Scientist: The target is a Tsi6 domain-containing protein from Polyangiaceae: MARPLIASREEFFRMLAETSAELDDLVKREPTHPCWRGIQEQLRAMTFWSAQGDPTPEQQGRINIGLIVVRELEPAETPELADLNSRLHLLNYAWRYWPPGK

The starting design is a 70-residue minibinder: MEFDEKDKKKIEKRMKRMLKEFKEYYKDLEKDELAYYFFIRVDAWSAGASEKDAKFISNLFKKLFKEEFG

In silico complex, binder last:
Amino acid sequence: MARPLIASREEFFRMLAETSAELDDLVKREPTHPCWRGIQEQLRAMTFWSAQGDPTPEQQGRINIGLIVVRELEPAETPELADLNSRLHLLNYAWRYWPPGK
Amino acid sequence: MEFDEKDKKKIEKRMKRMLKEFKEYYKDLEKDELAYYFFIRVDAWSAGASEKDAKFISNLFKKLFKEEFG
């Protein structure tokens, strides 16, 4: 028996806000990193779209953070990056199969 | 996009590395939770893939996960 790892919209919004703040910091600290700015922009898009209601299929299709992570950021070299990568994956998955908790 | 043999080898290598990461960083999670965390990566890899290639990814995940976590 299994349960979804983001269990509610409220948990999604909390994790999105926290993770987006972390990406903002990463972009400032590593502005030339090939991935951070793209991920930051997608997290910001999810924040903007989810503030307007449930995402549309078109908005869902514009997010590919999970693909970026598996192709460019995994395996993680540190446990801190592994934790960030997991949160990015959880957000991406919840967005693709909206709403969370199903 | 279709996977050639070089792509398949790269995917397998990266999945094995992800499983090592899971054993190191997530060893305290229950097996069912680990399976969902790993399945999420499999789903991410399958984004935009053909049905044939997505089936390859799914079968590879099942094989490797069983080998690592029994």
């Amino acid at each position: 028996m299994a349960r979804p790892l983001i269990a509610s919209r409220e948990e999604f919004f909390r994790m999105l806000a926290e993770t987006s703040a972390e990406l903002d910091d990463l972009v400032k600290r590593e502005p030339t990193h090939p991935c951070w700015r793209g991920i930051q922009e997608q997290l910001r898009a999810m924040t903007f779209w989810s503030a307007q209601g449930d995402p549309t299929p078109e908005q869902q299709g514009r997010i590919n953070i999970g693909l970026i992570v598996v192709r460019e950021l995994e395996p993680a070299e540190t446990p801190e990056l592994a934790d960030l990568n997991s949160r990015l994956h959880l957000l991406n998955y919840a967005w693709r199969y909206w709403p969370p908790g199903k | 996009m279709e996977f050639d043999e070089k792509d398949k080898k790269k995917i397998e290598k990266r999945m094995k590395r992800m499983l090592k990461e899971f054993k190191e960083y997530y060893k305290d999670l229950e097996k069912d939770e680990l399976a969902y965390y790993f399945f999420i990566r499999v789903d991410a890899w399958s984004a935009g893939a053909s049905e044939k290639d997505a089936k390859f990814i799914s079968n590879l995940f099942k094989k490797l996960f069983k080998e690592e976590f029994g």

Where do they meet?

Colleague: The binder's first helix runs along the target from Val70 to Ala82, including the Glu74–Thr78 loop. Its second helix faces target Gly66, Val70, Glu74 and a helical surface bearing Ser86, His89, Tyr93 and Arg96. Every structure and outcome here is a model's prediction, with nothing measured experimentally.

Scientist: Then I'll name swaps in the binder, and their contact partners on the target. Take Tyr26→His + Ala44→Gly. Loop residue Tyr26 hydrogen-bonds to target Ser86 and the Ala82 backbone; Ala44, in the second helix, rests against Gly66 and Val70. Stronger binder, weaker, or no change?

Colleague: Weaker, by prediction, with no reliable placement on the target. Histidine may fall short of tyrosine's partners, and glycine can loosen a helix, but either swap could be responsible.

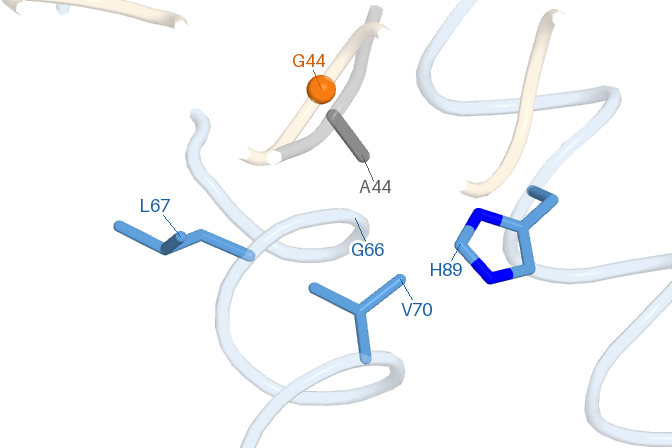
Ala44→Gly overlaid on the earlier pose near Gly66 and Val70, with the old side chain gray, the new orange and target residues blue. Throughout, dashed lines are the polar contacts of just the one model drawn; the text counts only contacts that most of the models share.

Scientist: I only have budget for predicted improvements. Does Arg41→Lys qualify? This second-helix arginine touches target Val70 and His89, salt-bridges Glu74 and hydrogen-bonds to Ser86.

Colleague: It doesn't; predicted binding drops and the pose becomes uncertain. Lysine keeps the charge, but probably cannot bridge Glu74 and Ser86 as arginine's broad guanidinium group does.

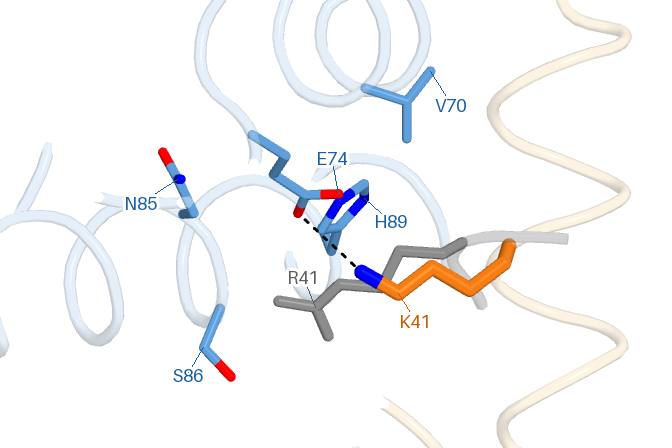
Arg41→Lys beside target Glu74, Ser86 and His89.

Scientist: Does Glu21→Gly + Tyr25→Phe + Tyr37→Leu improve the fit? In the first helix, Glu21 bonds to the target's Ala76 backbone and sits near Glu74, while Tyr25 covers Thr78, Pro79 and Ala82. Tyr37, in the second, touches Leu5.

Colleague: Yes, predicted binding improves, making this the running best. Phe25 adds target Ala76 to its contacts, Gly21 and Leu37 have no stable partners, and binder Ala44 leaves Val70. Removing repulsion with Glu74 may help, as may a less polar ring, but neither is isolated.

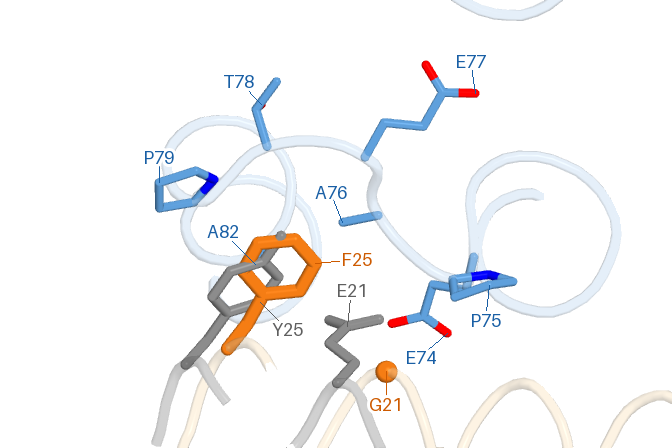
Tyr25→Phe and Glu21→Gly along the target's Glu74–Ala82 stretch.

Scientist: Is Glu33→Asp + Arg41→Lys worse than the running best? Glu33, early in the second helix, grazes the target's first residues; Arg41 holds Glu74, Ser86 and His89.

Colleague: Yes, it is expected to bind worse, and its position is unresolved. Lys41 already hurt by itself, so it is the likelier cause.

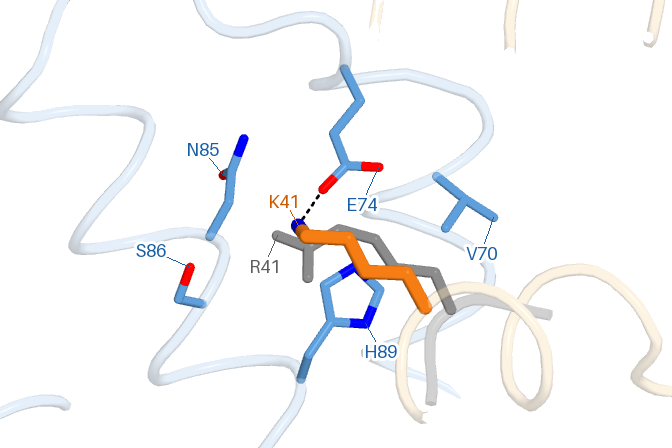
Arg41→Lys with target Val70, Glu74, Ser86 and His89.

Scientist: Sort Arg14→Ala + Arg17→Met + Glu33→Gln: stronger, weaker or unchanged? In the first helix, Arg14 bonds to the backbone of target Val70 and Glu74, and Arg17 skims Pro75. Glu33 still grazes the target's N-terminus.

Colleague: Weaker, the model says. Met17 settles against Pro75, Gln33 meets Pro4 and binder Ala44 regains Val70, but Ala14 holds nothing. The lost backbone hydrogen bonds plausibly outweigh those gains.

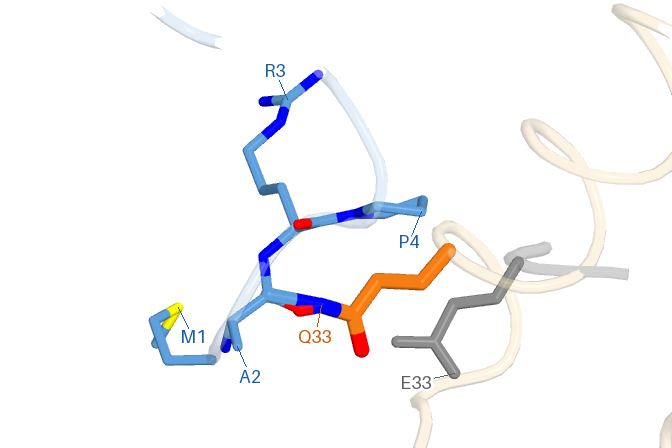
Glu33→Gln beside target Met1, Ala2, Arg3 and Pro4.

Scientist: Does Ile40→Val earn a place in my budget? Ile40, in the second helix, lies against target His89, Leu90 and Tyr93.

Colleague: It does; predicted binding rises, and Val40 carries forward. It keeps His89 and Tyr93, while binder Tyr36 picks up Leu90 and Arg41 presses against Ser86. Trimming one carbon may let the helix seat more comfortably.

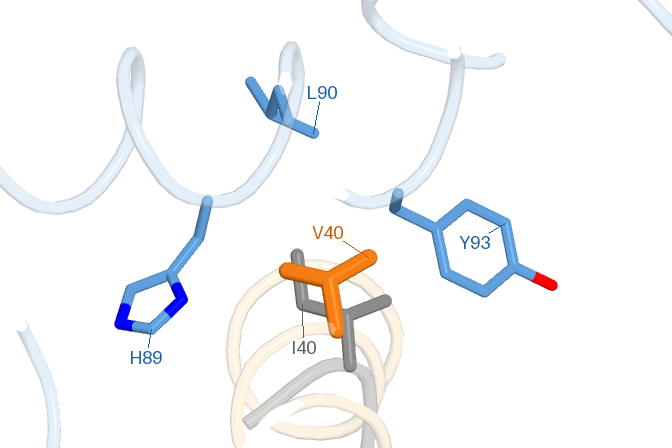
Ile40→Val facing target His89, Leu90 and Tyr93.

Scientist: Is complementarity better with Met18→Ala + Phe39→Leu? Met18, in the first helix, touches target Glu74 and Pro75; Phe39, in the second, meets Tyr93.

Colleague: No, predicted binding worsens sharply, without a trustworthy pose. Both swaps shrink hydrophobic side chains and probably leave gaps, though their effects can't be separated.

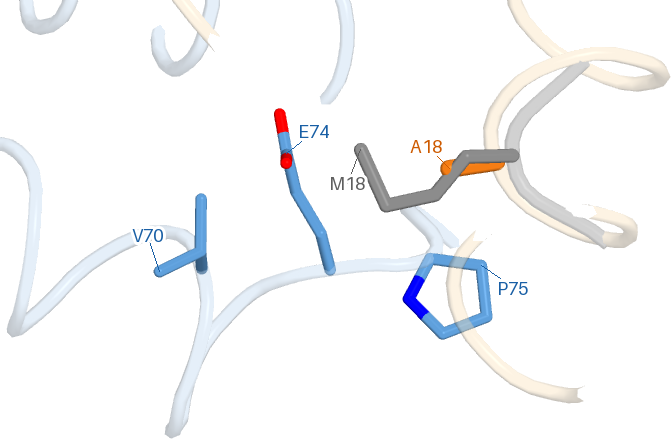
Met18→Ala near target Val70, Glu74 and Pro75.

Scientist: Does Ala44→Ser fall behind the running best? Ala44 sits against target Gly66.

Colleague: Yes, modelled binding is worse. Ser44 keeps Gly66 and adds a hydrogen bond to His89, and binder Tyr26 gains contacts with Ala82 and the Asp83 backbone. Those gains don't explain the decline; perhaps burying a hydroxyl costs more than its bond repays.

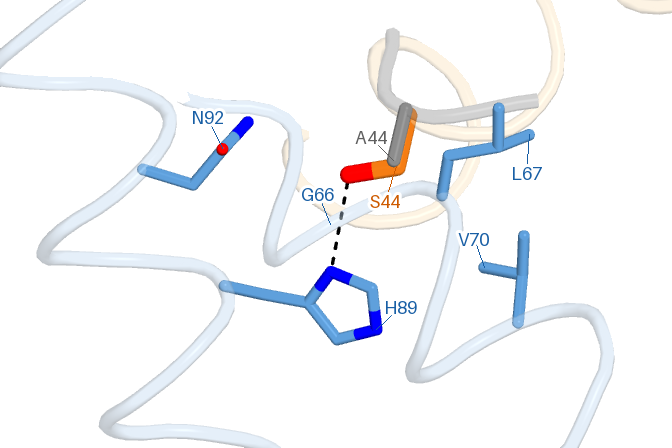
Ala44→Ser near target Gly66 and His89.

Scientist: Which bin takes Val40→Tyr + Ala44→Ser: stronger, weaker or unchanged? Val40 touches target His89 and Tyr93, and Ala44 touches Gly66.

Colleague: Much weaker in the prediction, with no dependable docking. Ser44 alone cost less, suggesting that tyrosine adds harm by crowding a spot that suits valine.

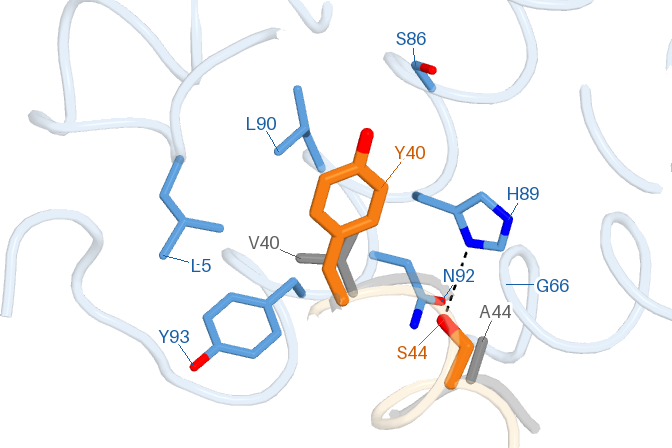
Val40→Tyr and Ala44→Ser near target Gly66, His89 and Tyr93.

Scientist: Would Phe25→Leu + Asp32→Leu + Glu33→Gln deserve funding? Phe25 covers target Thr78, Pro79 and Ala82. In the second helix, Asp32 brushes Ala2, while Glu33 touches Met1 and bonds to the Ala2 backbone.

Colleague: It wouldn't; predicted binding falls steeply and the placement is doubtful. Losing the ring's broad surface is one possible cause among the three swaps.

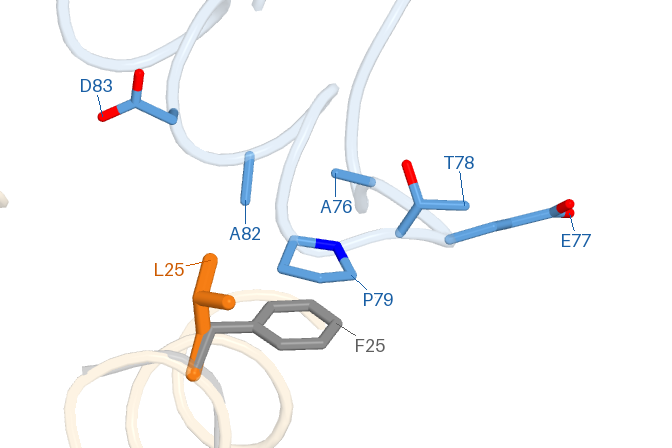
Phe25→Leu overlaid on the earlier pose near target Thr78, Pro79 and Ala82.

Scientist: Does Arg14→Lys suit the interface better? Arg14 leans on target Arg71 and bonds to the backbone of Val70, Arg71 and Glu74.

Colleague: Yes, predicted binding improves greatly, giving a new running best. Lys14 keeps the Val70 and Arg71 bonds and lies along Glu74 and Pro75. Its compact ammonium group may suit the carbonyl oxygens where this target helix ends, while its slim chain fits the loop.

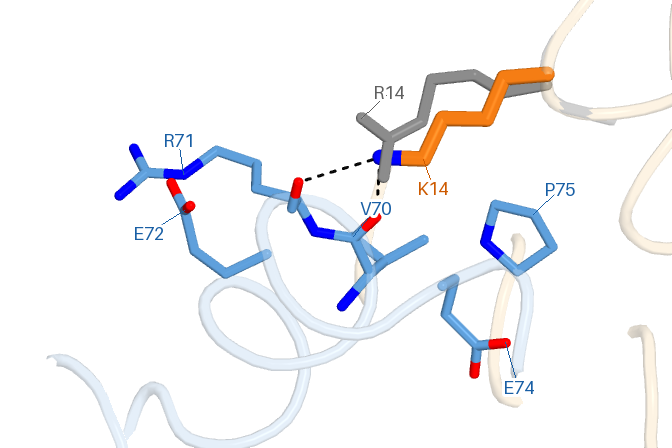
Arg14→Lys beside target Val70, Arg71, Glu74 and Pro75.

Scientist: Is the binder worse after Glu33→Asn + Tyr36→Gln? Glu33 now has no lasting partner, and Tyr36, in the second helix, touches target Leu5.

Colleague: No, it is expected to bind better, and both swaps stay. Asn33 only brushes Ala2, and Gln36 skims Pro4 and Leu5, which explains little. Binder Lys14 gains a bond to the Glu74 backbone, so the benefit may be indirect.

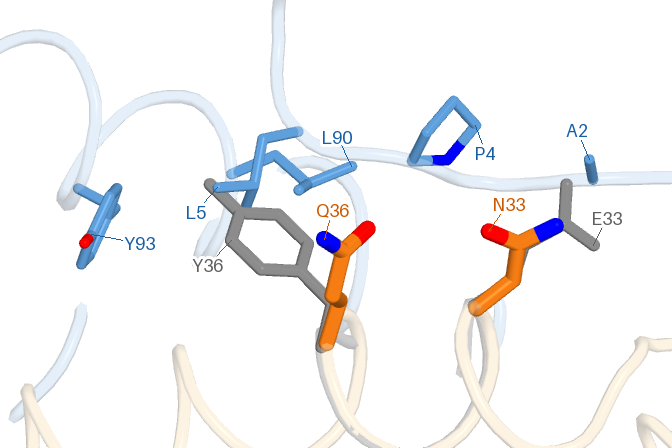
Tyr36→Gln and Glu33→Asn near target Ala2, Pro4 and Leu5.

Scientist: Stronger, weaker or unchanged for Lys14→Arg? Lys14 has its backbone bonds and lies along target Glu74 and Pro75.

Colleague: Far weaker, as computed. Arginine keeps the bonds but loses that close packing. Binder Arg41 gains Val70, yet Met18 loses Pro75, Tyr26 its Ala82 bond and Leu37 a contact with Leu90. The bulkier tip apparently disturbs how both helices sit.

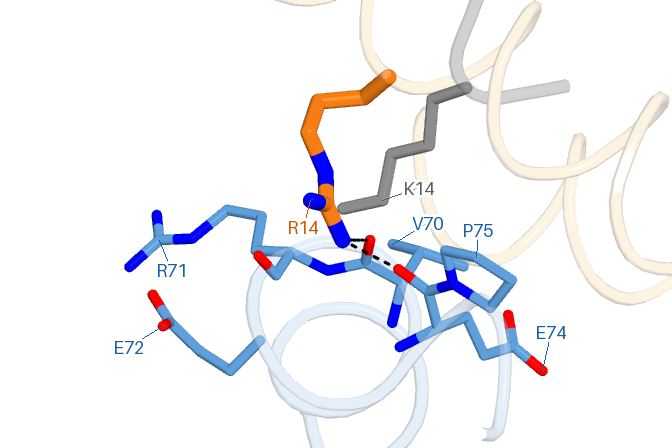
Lys14→Arg beside target Val70, Arg71, Glu74 and Pro75.

Scientist: Does Phe25→His make the budget? Phe25 still spans target Thr78, Pro79 and Ala82.

Colleague: It doesn't; expected binding drops a long way. His25 keeps Pro79 and Ala82 but loses Thr78. Binder Lys14 stops lying against Glu74 and Pro75, and Tyr26 loses its Ala82 bond. A smaller, polar ring seems a poor match for this largely nonpolar patch.

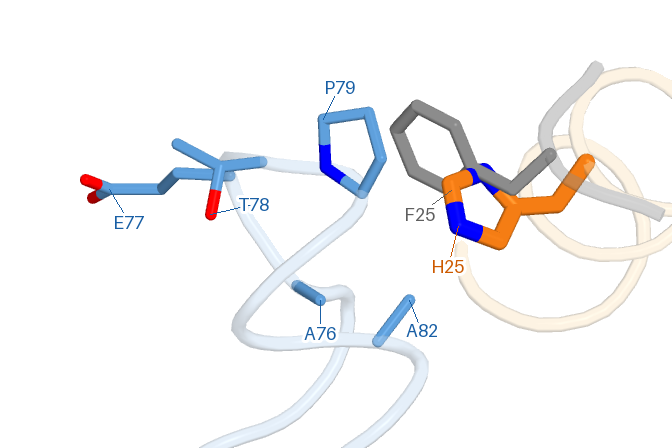
Phe25→His near target Thr78, Pro79 and Ala82.

Scientist: Does Phe25→Tyr + Phe39→Leu + Arg41→Glu improve complementarity? Phe25 covers that same patch, Phe39 meets target Tyr93, and Arg41 engages Glu74, Ser86 and His89.

Colleague: No, predicted binding is much worse, and no convincing pose emerges. Glu41 would replace a salt bridge with repulsion from Glu74, making it the main suspect, though the other swaps may contribute.

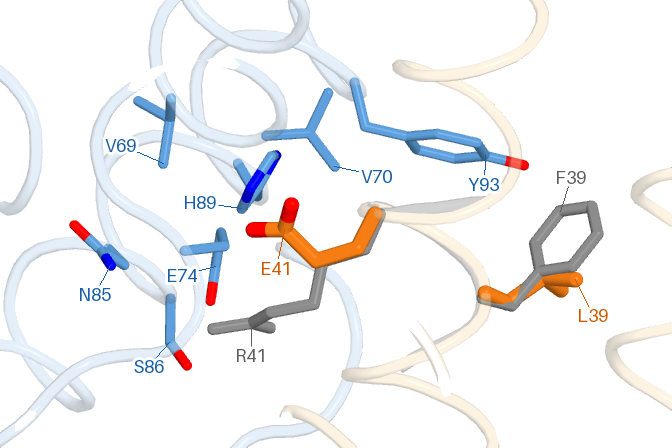
Arg41→Glu and Phe39→Leu overlaid on the earlier pose near target Glu74, Ser86, His89 and Tyr93.

Scientist: Is Phe25→Val worse than the running best, where the ring touches target Thr78, Pro79 and Ala82?

Colleague: Yes, much worse by prediction. Val25 makes no lasting contact, binder Lys14 loses its packing against Glu74 and Pro75, and Tyr26 its Ser86 bond. Hydrophobicity alone seems insufficient without the reach of a ring.

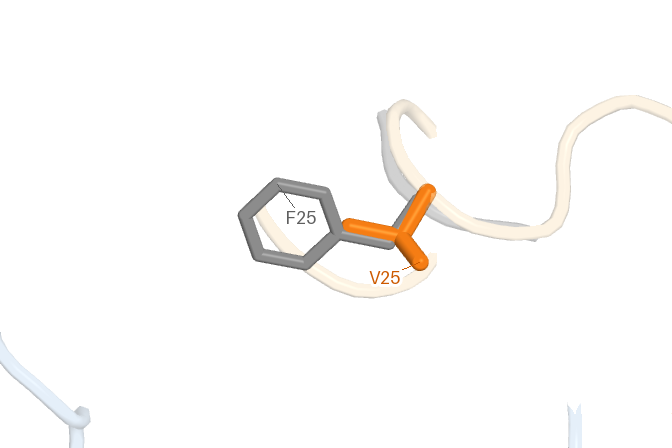
Phe25→Val with the old binder overlaid on the new pose, and no target residue near enough to draw.

Scientist: Into which of the three bins does Arg41→Ile + Ala47→Gln go? Arg41 holds target Glu74, Ser86 and His89; Ala47, in the loop after the second helix, grazes Arg96.

Colleague: Predicted to be far weaker. Gln47 bonds to the target's Ile63 backbone and touches Asn64 and Arg96. Ile41 contacts Val70 and His89 but forfeits the salt bridge and Ser86 bond, and binder Lys14 leaves Pro75. The new contacts probably cannot replace arginine's polar links.

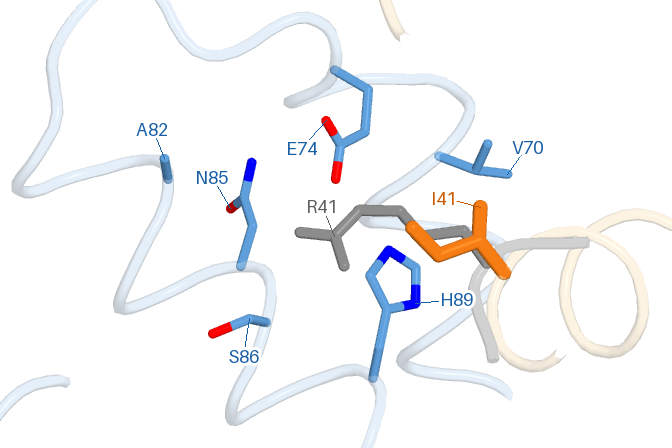
Arg41→Ile among target Val70, Glu74, Ser86 and His89.

Scientist: Can my budget justify Leu37→Tyr + Arg41→Lys? Leu37 touches target Leu90, and Arg41 bridges Glu74 and Ser86.

Colleague: It can't; modelled binding falls heavily, and the binder has no clear position. That fits the earlier Lys41 results, although the bulkier Tyr37 may share responsibility.

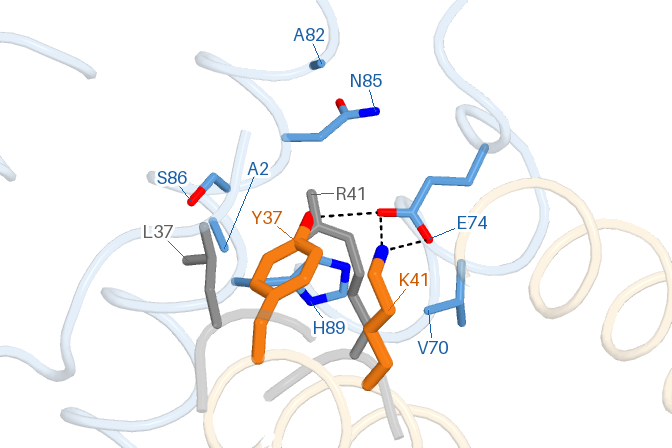
Arg41→Lys and Leu37→Tyr near target Glu74, Ser86 and His89.

Scientist: Do the surfaces match better with Val40→Phe + Asp43→Arg? Val40 meets target His89 and Tyr93. Asp43, in the second helix, touches Tyr93, salt-bridges Arg96 and hydrogen-bonds to Tyr97.

Colleague: No, predicted binding worsens greatly and the pose is unreliable. Phenylalanine may crowd the site, and arginine would put a positive charge beside Arg96. Either could suffice.

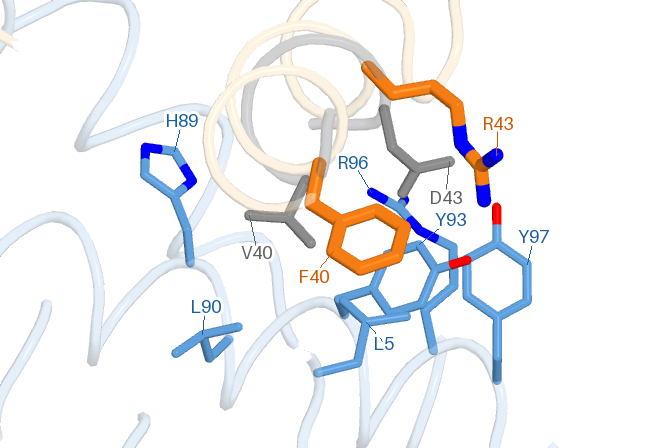
Val40→Phe and Asp43→Arg overlaid on the earlier pose near target His89, Tyr93, Arg96 and Tyr97.

Scientist: Which design comes out best overall?

Colleague: The one carrying Arg14→Lys + Glu21→Gly + Tyr25→Phe + Glu33→Asn + Tyr36→Gln + Tyr37→Leu + Ile40→Val. It is predicted to bind far better than the start, with a confidently modelled interface.

Its sequence is: MEFDEKDKKKIEKKMKRMLKGFKEFYKDLEKDNLAQLFFVRVDAWSAGASEKDAKFISNLFKKLFKEEFG

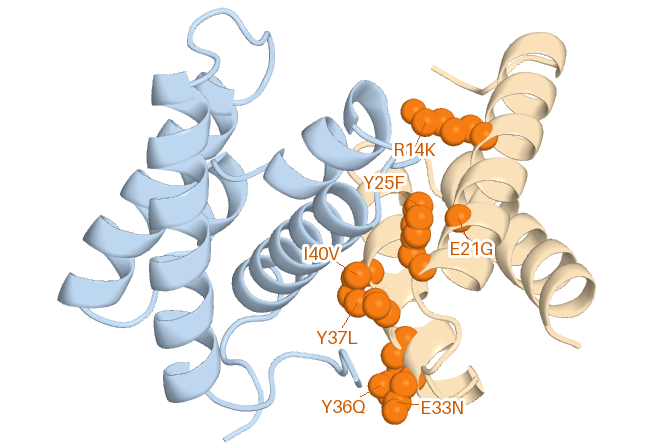
The final complex, with the target pale blue, the binder pale orange and side chains changed from the start as orange spheres.

Scientist: So what does this target want from a binder?

Colleague: On the binder's first helix, the predictions favor lysine at 14, bonding to the target's Val70, Arg71 and Glu74 backbone, and phenylalanine at 25, covering Thr78, Pro79 and Ala82. On the second, they favor arginine at 41 to link target Glu74 and Ser86, compact valine at 40 against His89 and Tyr93, and alanine at 44 against Gly66.

Other preferences rest on combined swaps and are less certain: hydrophobic binder Met18 against target Pro75, Tyr26 bonding to Ala82 and Ser86, Phe39 against Tyr93, and acidic Asp43 paired with Arg96.

The predictions argue against smaller side chains at 25, serine at 44 and replacing Arg41, even with lysine. Aromatic bulk at 40 and like charges facing target Glu74 or Arg96 also look best avoided. Keeping a charge or adding a hydrogen bond is not enough in these models: the side chain's shape has to suit its site too.